# Editing a minibinder against an archaeal DUF3227 protein

The starting design is a 92-residue helical minibinder against a DUF3227 domain-containing protein from a Nitrososphaeria archaeon.

Target: MDSQQFRTLVKDSVESSLSVLGESSRQAIIIHFVKKYSLQSFEDVADHPKEFEAFLTALFGYGASILIRSAVAKMFEKINMELDNSEMGFATAVQEVRRMVLPR

Starting binder: MEEEELEELEEELEEVISKIEDYLFNGNVNIPENIKEEFLELKKNVRKIAKEEPSPEEIRPLIGLVAGWALLTFPDDEDAEELKEFLKKYIQ

In silico complex, binder last:
């Protein structure tokens, strides 16, 4: 897997997790995050996982754990790997998946 | 004690859902139909999760999820201000 494919995998996993909120809210979250951190696109979330985690926590409090847990599970599912720790944080999960799928 | 906390959290979840629903469906503001439909689906999913795993550790996040949804979704509108202030206490 190359770096662009990895970034798309992270983006797709997060977007799928956000679908529980409905399309309108999903788009609002994506647009506001991209704008707040002056990103080129939402694929850049792979490079700002701690910021995204904090962003969701500010919006949903404890509810952010539902969205994060779902996104992490989807990332591991997409690479056909078992998730050992269901309480893994988003930044840790992105780092681990990057290590597993990128050559270096 | 844990049973008492769970019952209290379940009541809070239903109160939050009920207040949001009342604003969306019975309020004076014209809310787009797609927003109302998205809330009904969220409500259904939240209640399903709450029923399957009734514990404080599962209910408390559901309250935050629904409250956060409303705070993100509600228009900048004076009729919503009191409800928004009520909901903000669940995001902390």
């Amino acid at each position: 897997m190359d770096s662009q494919q990895f970034r798309t995998l992270v983006k797709d996993s997060v977007e799928s997790s956000l679908s529980v909120l409905g399309e309108s809210s999903r788009q609002a979250i994506i647009i506001h995050f991209v704008k707040k951190y002056s990103l080129q696109s939402f694929e850049d979330v792979a490079d700002h996982p701690k910021e995204f985690e904090a962003f969701l926590t500010a919006l949903f409090g404890y509810g952010a754990s539902i969205l994060i847990r779902s996104a992490v599970a989807k990332m591991f599912e997409k690479i056909n790997m078992e998730l050992d720790n269901s309480e893994m944080g988003f930044a840790t999960a992105v780092q681990e998946v990057r290590r597993m799928v990128l050559p270096r | 004690m844990e049973e008492e906390e769970l019952e209290e959290l379940e009541e809070e979840l239903e109160e939050v859902i009920s207040k949001i629903e009342d604003y969306l469906f019975n309020g004076n503001v014209n809310i787009p139909e797609n927003i109302k439909e998205e809330f009904l689906e969220l409500k259904k999913n939240v209640r399903k999760i709450a029923k399957e795993e009734p514990s404080p550790e599962e209910i408390r996040p559901l309250i935050g999820l629904v409250a956060g949804w409303a705070l993100l979704t509600f228009p900048d509108d004076e009729d919503a201000e009191e409800l928004k202030e009520f909901l903000k206490k669940y995001i902390q």

Binder helix 3 lays Leu65, Trp69 and Leu72 across a surface that includes target Leu21, Ile29, Ile66 and Leu67. From helix 2, Asn34 and Glu38 hydrogen-bond to target Ser24. All structures and binding effects here are computed, not measured. Each variant edits the parent, meaning the best binder so far.

## Leu72Ser

Binder Leu72 rests against target Ser25, Ala28 and Ile29. With serine here, predicted binding is far down versus the parent. No reliable pose emerges, possibly because serine is too small and polar to cover this patch.

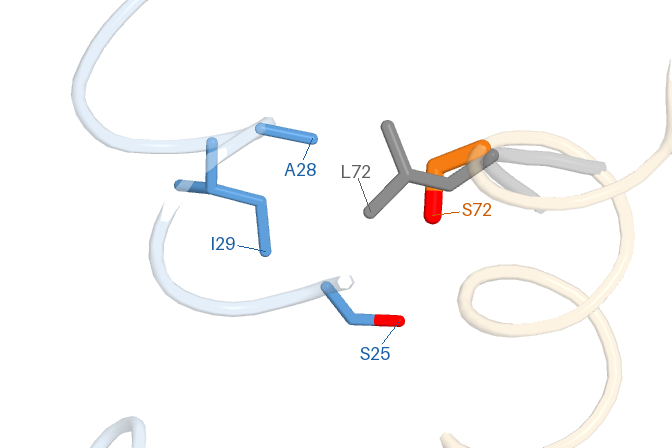
Leu72Ser by target Ser25, Ala28 and Ile29, with the old side chain gray, the new orange and target residues blue. Dashes in these pictures mark polar contacts in a single prediction; the description keeps to bonds found in a majority of the models.

## Met1Ser

The binder's N-terminal Met1 has no lasting target contact. Our model estimates that serine boosts binding. Ser1 has none either, so contacts do not explain the gain. The edit is carried forward.

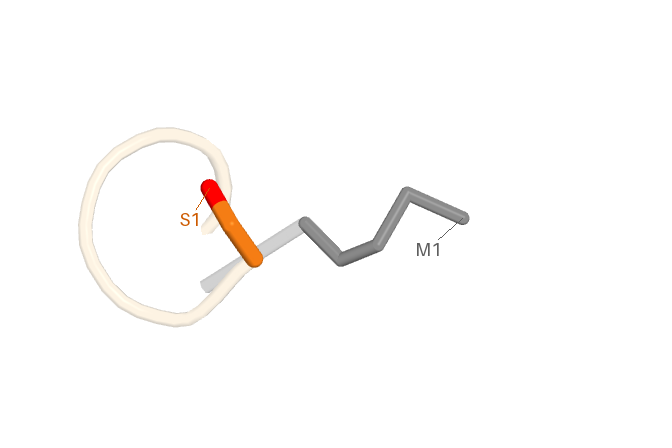
Met1Ser, with no target residue close enough to draw.

## Arg60Phe

Consider Arg60Phe, which replaces a helix 3 residue lying against target Tyr62. Predicted binding worsens greatly. The pose shifts and Phe60 meets target His32, suggesting that arginine helps set the original orientation.

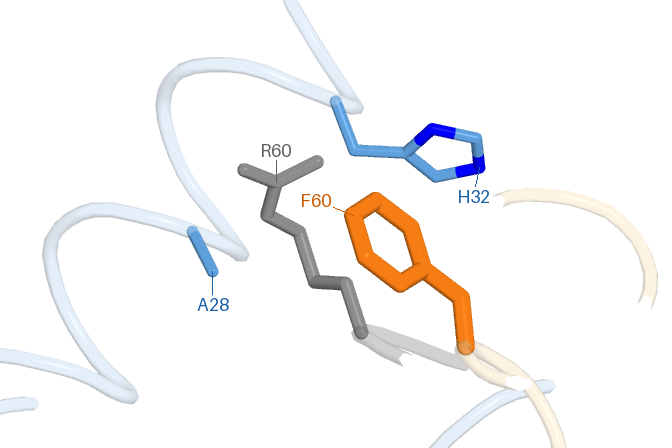
Arg60Phe by target Ala28 and His32, with the parent laid onto the new pose.

## Leu62Phe

Here it is Leu62, on helix 3 against target Ile66, that changes, and modelled binding worsens sharply. Phenylalanine still touches Ile66, but its rigid ring may be too bulky.

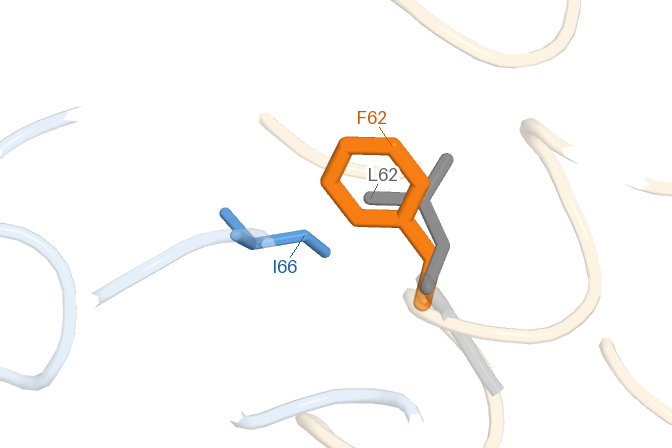
Leu62Phe beside target Ile66.

## Gly64Ser

Helix 3's Gly64 only grazes target Phe60 and Gly63. Versus the parent, the serine variant is predicted to bind worse. Ser64 meets target Tyr62, and binder Leu65 gains target Gly63. Burying a hydroxyl may cost more than these contacts return.

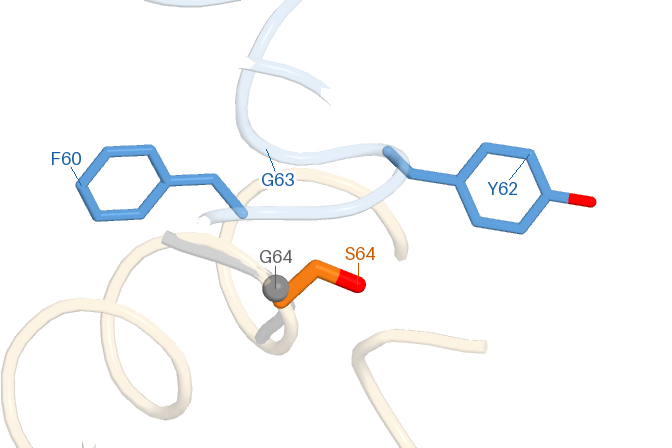
Gly64Ser by target Phe60, Tyr62 and Gly63.

## Leu62Tyr

Tyrosine replaces the binder leucine contacting target Ile66: predicted binding is down. The contact persists and the penalty is smaller than with phenylalanine, but both results suggest that a ring fits poorly.

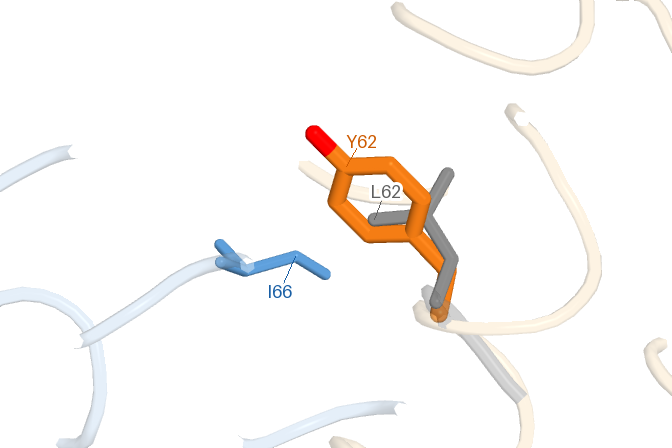
Leu62Tyr beside target Ile66.

## Leu42Tyr

Leu42, on helix 2, brushes target Val20. Our model estimates that tyrosine diminishes binding. Tyr42 reaches target Val20 and Leu21, and binder Glu38 and Leu65 gain contacts, but Arg60 leaves target Tyr62. The larger ring may disturb how the binder sits.

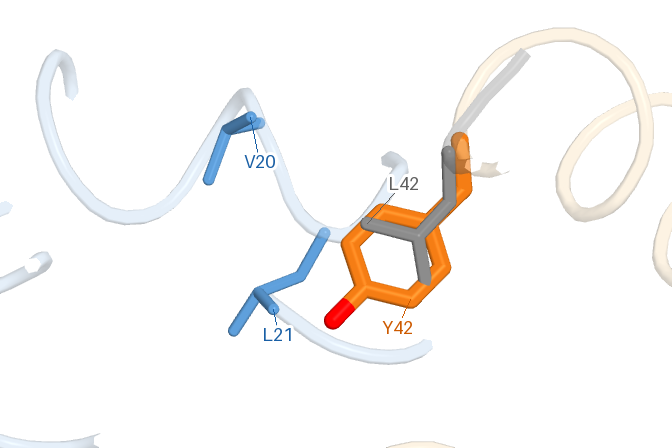
Leu42Tyr by target Val20 and Leu21.

## Asn34Phe + Ile35Met + Leu62Ala + Leu65Ala

Consider edits on both contacting helices. Asn34 hydrogen-bonds to target Ser24, which Ile35 grazes. Both leucines touch target Ile66, and Leu65 also meets target Leu21 and Leu67. Predicted binding worsens greatly, with no dependable pose. Lost hydrophobic packing is plausible, though no edit is isolated.

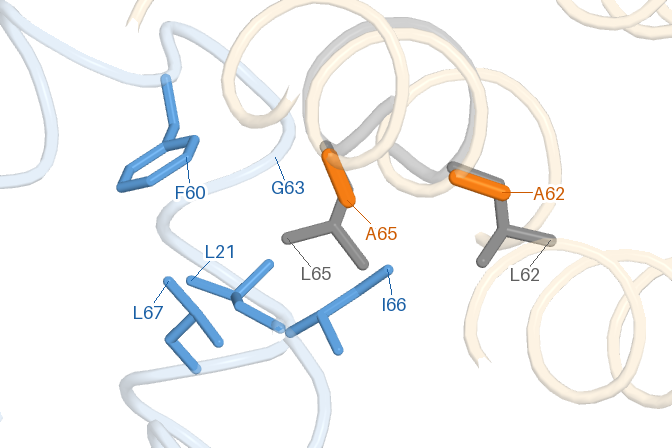
Leu65Ala + Leu62Ala by target Leu21, Ile66 and Leu67.

## Leu42Trp + Pro61Leu + Leu62Phe + Trp69Asn

Leu42 brushes target Val20, Pro61 meets target Tyr62 and Ile66, and Leu62 shares that isoleucine. Trp69 lies against target Leu21, hydrogen-bonding to its backbone and to target Ser25. With all four replaced, modelled binding worsens sharply.

The three edited helix 3 positions keep their partners and Trp42 reaches target Leu21, but binder Thr73 loses its hydrogen bond to target Ser25. Leu62Phe, already costly alone, may contribute.

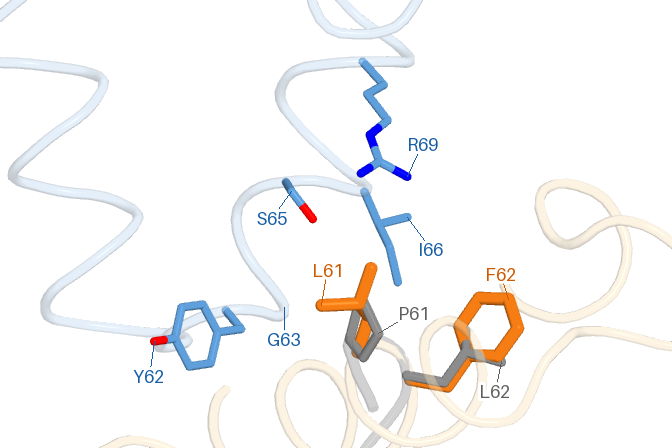
Pro61Leu + Leu62Phe by target Tyr62 and Ile66.

## Trp69Ile

Binder Trp69 combines packing on target Leu21 with hydrogen bonds to that residue and target Ser25. Versus the parent, isoleucine is predicted to bind far worse. Ile69 touches target Leu21 and Phe60 but forms neither bond, and neighbouring binder residues lose contacts. Hydrophobicity alone seems insufficient here.

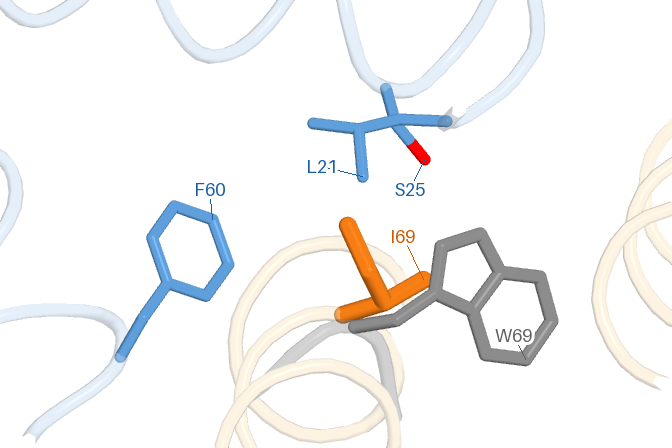
Trp69Ile by target Leu21, Ser25 and Phe60.

## Gly64His + Leu65Ala + Gly68Phe + Leu72Ile

Along helix 3, both glycines skim target Phe60, Leu65 covers target Leu21, Ile66 and Leu67, and Leu72 meets target Ser25 and Ile29. With these edits, predicted binding is far down. No clear pose forms, perhaps because bulk at the glycines holds the helix away while Ala65 removes packing.

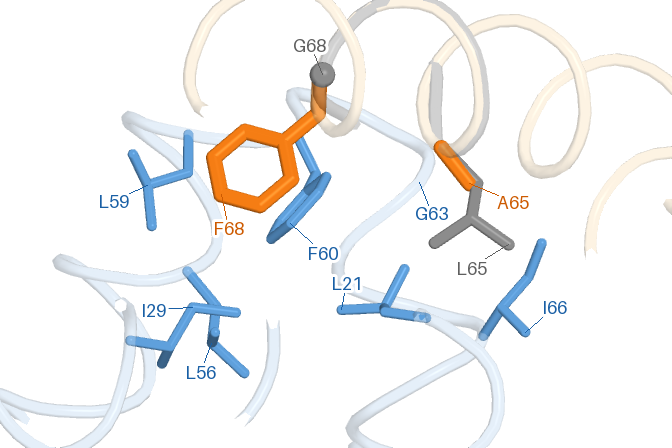
Leu65Ala + Gly68Phe laid onto the parent's pose, by target Leu21, Leu59 and Phe60.

## Glu38Met + Arg60His + Leu72Gln + Ile91Met

Glu38 hydrogen-bonds to the backbone and side chain of target Ser24. Arg60 touches target Tyr62, Leu72 target Ser25 and Ile29, and loop residue Ile91 target Leu59 and Phe60. Our model estimates that the combination greatly diminishes binding.

Met38 touches Ser24 without bonding, Gln72 moves to target Leu59, and Met91 keeps only target Phe60. Binder Asn34 and Trp69 also lose hydrogen bonds, so a disrupted polar network may be part of the cost.

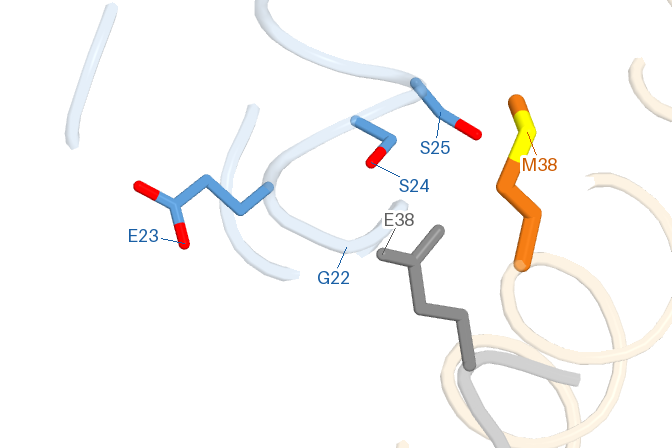
Glu38Met by target Gly22, Glu23, Ser24 and Ser25.

## Glu38Asp + Leu42Ile + Leu65Lys + Leu72Trp

Consider changing Glu38 at target Ser24, Leu42 near target Val20, Leu65 on target Leu21, Ile66 and Leu67, and Leu72 on target Ser25 and Ile29. Predicted binding worsens greatly and the pose is uncertain. Burying lysine's charge among hydrophobic residues is one possible cause.

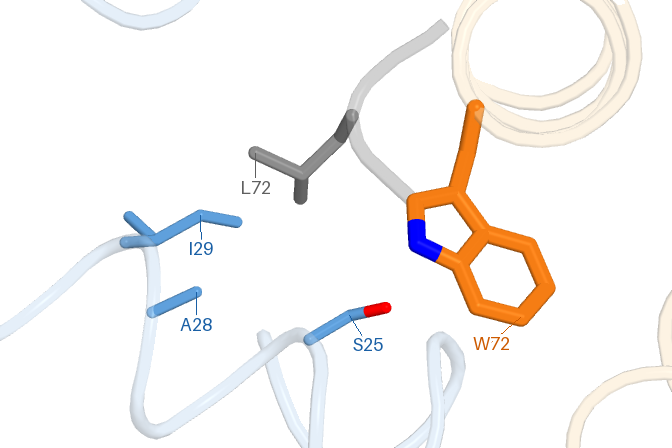
Leu72Trp laid onto the parent's pose, by target Ser25, Ala28 and Ile29.

## Glu38Ile + Asn45Phe + Pro61Val + Leu72Glu

Glu38 bonds to target Ser24, and helix 2's Asn45 grazes target Val20. Pro61 meets target Tyr62 and Ile66, and Leu72 target Ser25 and Ile29. For this set, modelled binding worsens sharply, leaving no trustworthy pose. Losing glutamate's hydrogen bonds and placing charge near Ile29 could both matter.

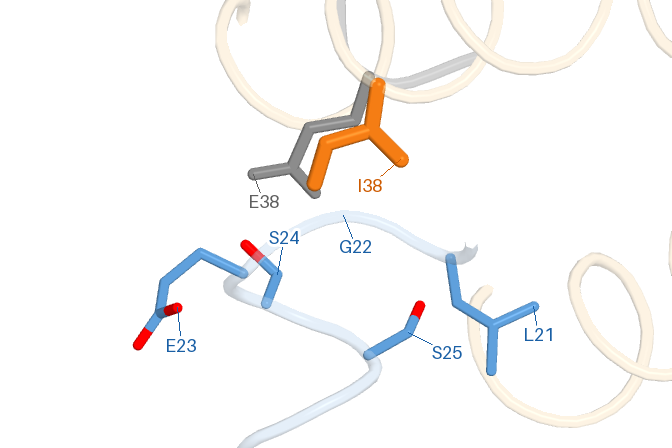
Glu38Ile laid onto the parent's pose, by target Gly22 and Ser24.

## Leu72Ala

Binder Leu72 covers target Ser25 and Ile29. Versus the parent, alanine is predicted to bind far worse. Ala72 loses both partners and touches target Leu59. Since alanine and serine both fare badly, leucine's reach probably matters as well as its nonpolar character.

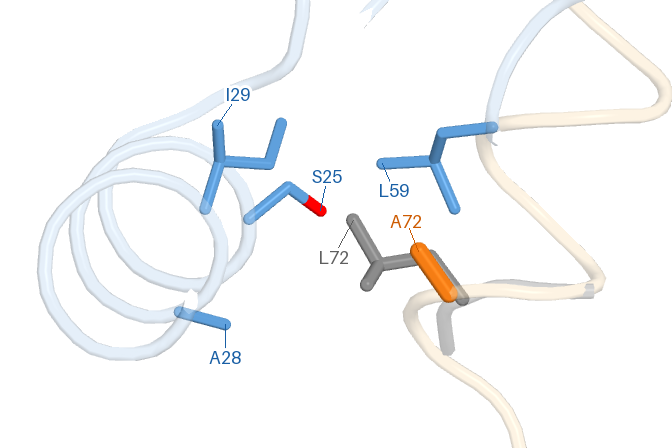
Leu72Ala by target Ser25, Ala28, Ile29 and Leu59.

## Leu42Val + Arg60Ser + Leu62Val + Ile91Phe

Leu42 brushes target Val20, Arg60 meets target Tyr62, Leu62 target Ile66, and Ile91 target Leu59 and Phe60. With these edits, predicted binding is far down. Without a reliable pose, contacts cannot show which edit is responsible.

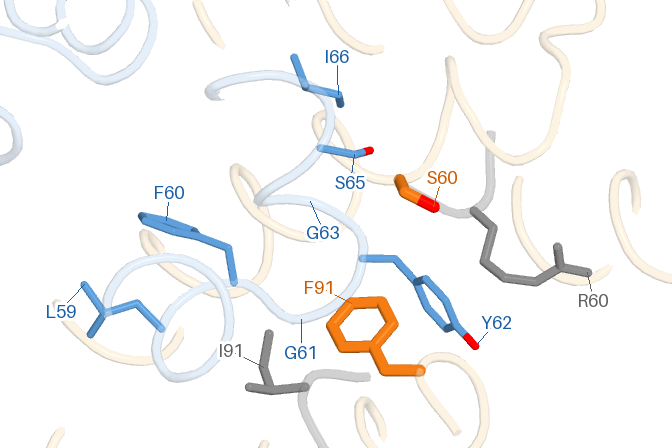
Ile91Phe + Arg60Ser laid onto the parent's pose, by target Leu59, Phe60 and Tyr62.

## Leu62Val

Leu62, against target Ile66, now becomes valine on its own. Our model estimates that this boosts binding, and the variant becomes the parent.

Val62 only skims Ile66, while binder Asn45 settles against target Val20 and Leu65 adds target Phe60 and Gly63. A shorter side chain may let the helices sit closer, consistent with the aromatic penalties here. The preceding variant's loss therefore probably involves its other edits.

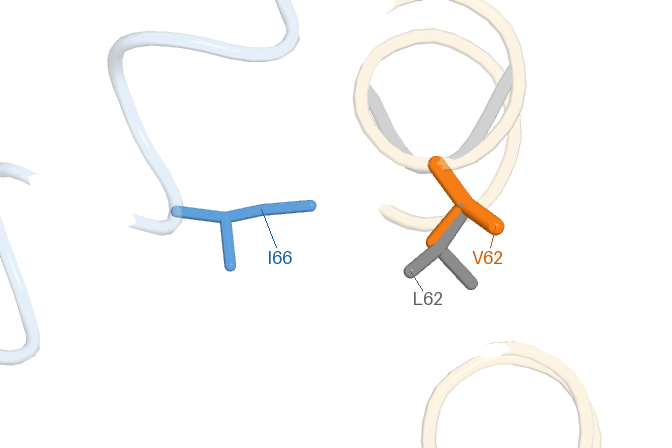
Leu62Val beside target Ile66.

## Leu65Ile

Consider Leu65Ile, at a residue now touching target Leu21, Phe60, Gly63, Ile66 and Leu67. Predicted binding worsens greatly. Of those partners only Gly63 and Leu67 remain, suggesting that isoleucine, branched nearer the backbone, cannot fill the same space.

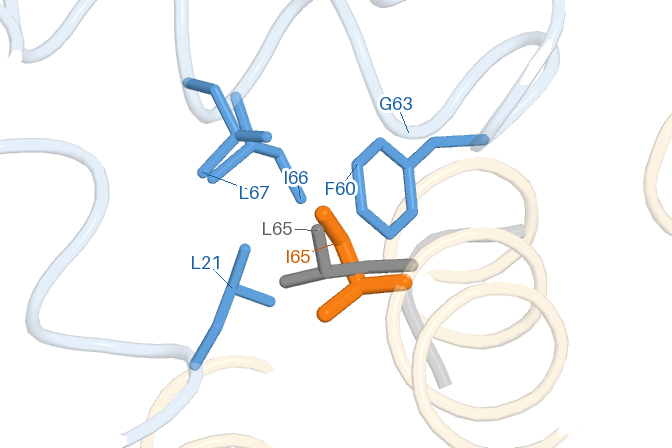
Leu65Ile by target Leu21, Phe60, Gly63, Ile66 and Leu67.

## Glu58Asn + Pro61Ala + Thr73Ile + Pro75Ala

On helix 3, Glu58 forms a salt bridge with target Arg69, Pro61 meets target Tyr62 and Ile66, and Thr73 now just grazes target Ser25. Loop residue Pro75 has no stable target contact. With this set, modelled binding improves, and all four edits are kept.

Asn58 gives up the salt bridge, Ala61 keeps both partners, Ile73 meets target Ser24, and Ala75 stays off the interface. Binder Asn45 gains a hydrogen bond to the backbone of target Val20, while binder Ile49 and Leu72 reach target Ile66 and Ala28, respectively. Better overall seating may explain the gain, but no single edit can be credited.

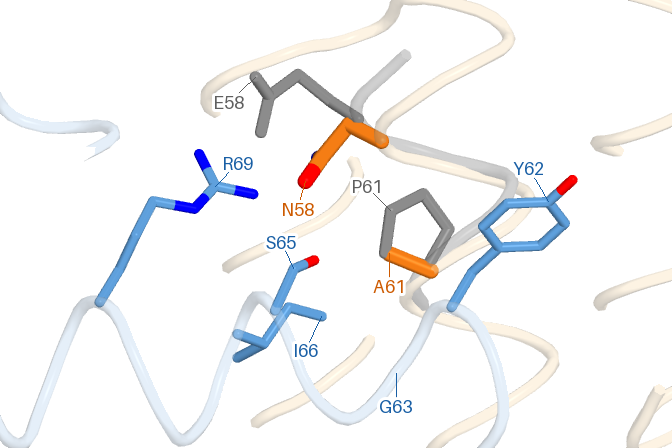
Pro61Ala + Glu58Asn by target Tyr62, Ile66 and Arg69.

## The resulting design

The best design carries Met1Ser + Glu58Asn + Pro61Ala + Leu62Val + Thr73Ile + Pro75Ala. It is predicted to bind far better than the start, with a confidently modelled interface.

Final binder: SEEEELEELEEELEEVISKIEDYLFNGNVNIPENIKEEFLELKKNVRKIAKEEPSPENIRAVIGLVAGWALLIFADDEDAEELKEFLKKYIQ

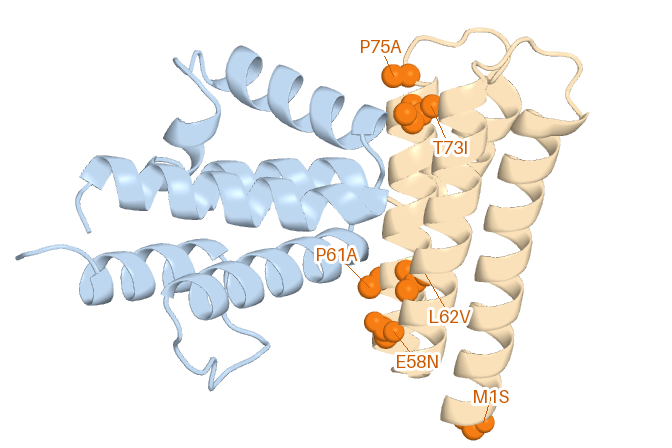
The final complex, with the target pale blue, the binder pale orange and side chains changed from the start as orange spheres.

## What this target wants

The predictions favor a closely shaped hydrophobic face on binder helix 3. Leu65 spans target Leu21, Phe60, Ile66 and Leu67, and Leu72 covers target Ser25, Ala28 and Ile29. Between them, Trp69 supplies both packing and hydrogen bonds. The favored designs also retain Asn34 and Glu38 bonding to target Ser24, Arg60 against target Tyr62, and Ile91 against target Leu59 and Phe60, though of these only Arg60 is tested alone.

Small side chains are favored nearby, with valine at binder position 62 and glycine at 64. The salt bridge to target Arg69 appears dispensable in the final combination. The predictions disfavor aromatic replacements at binder positions 42, 60 and 62, shortening Leu72, and isoleucine at 65 or 69.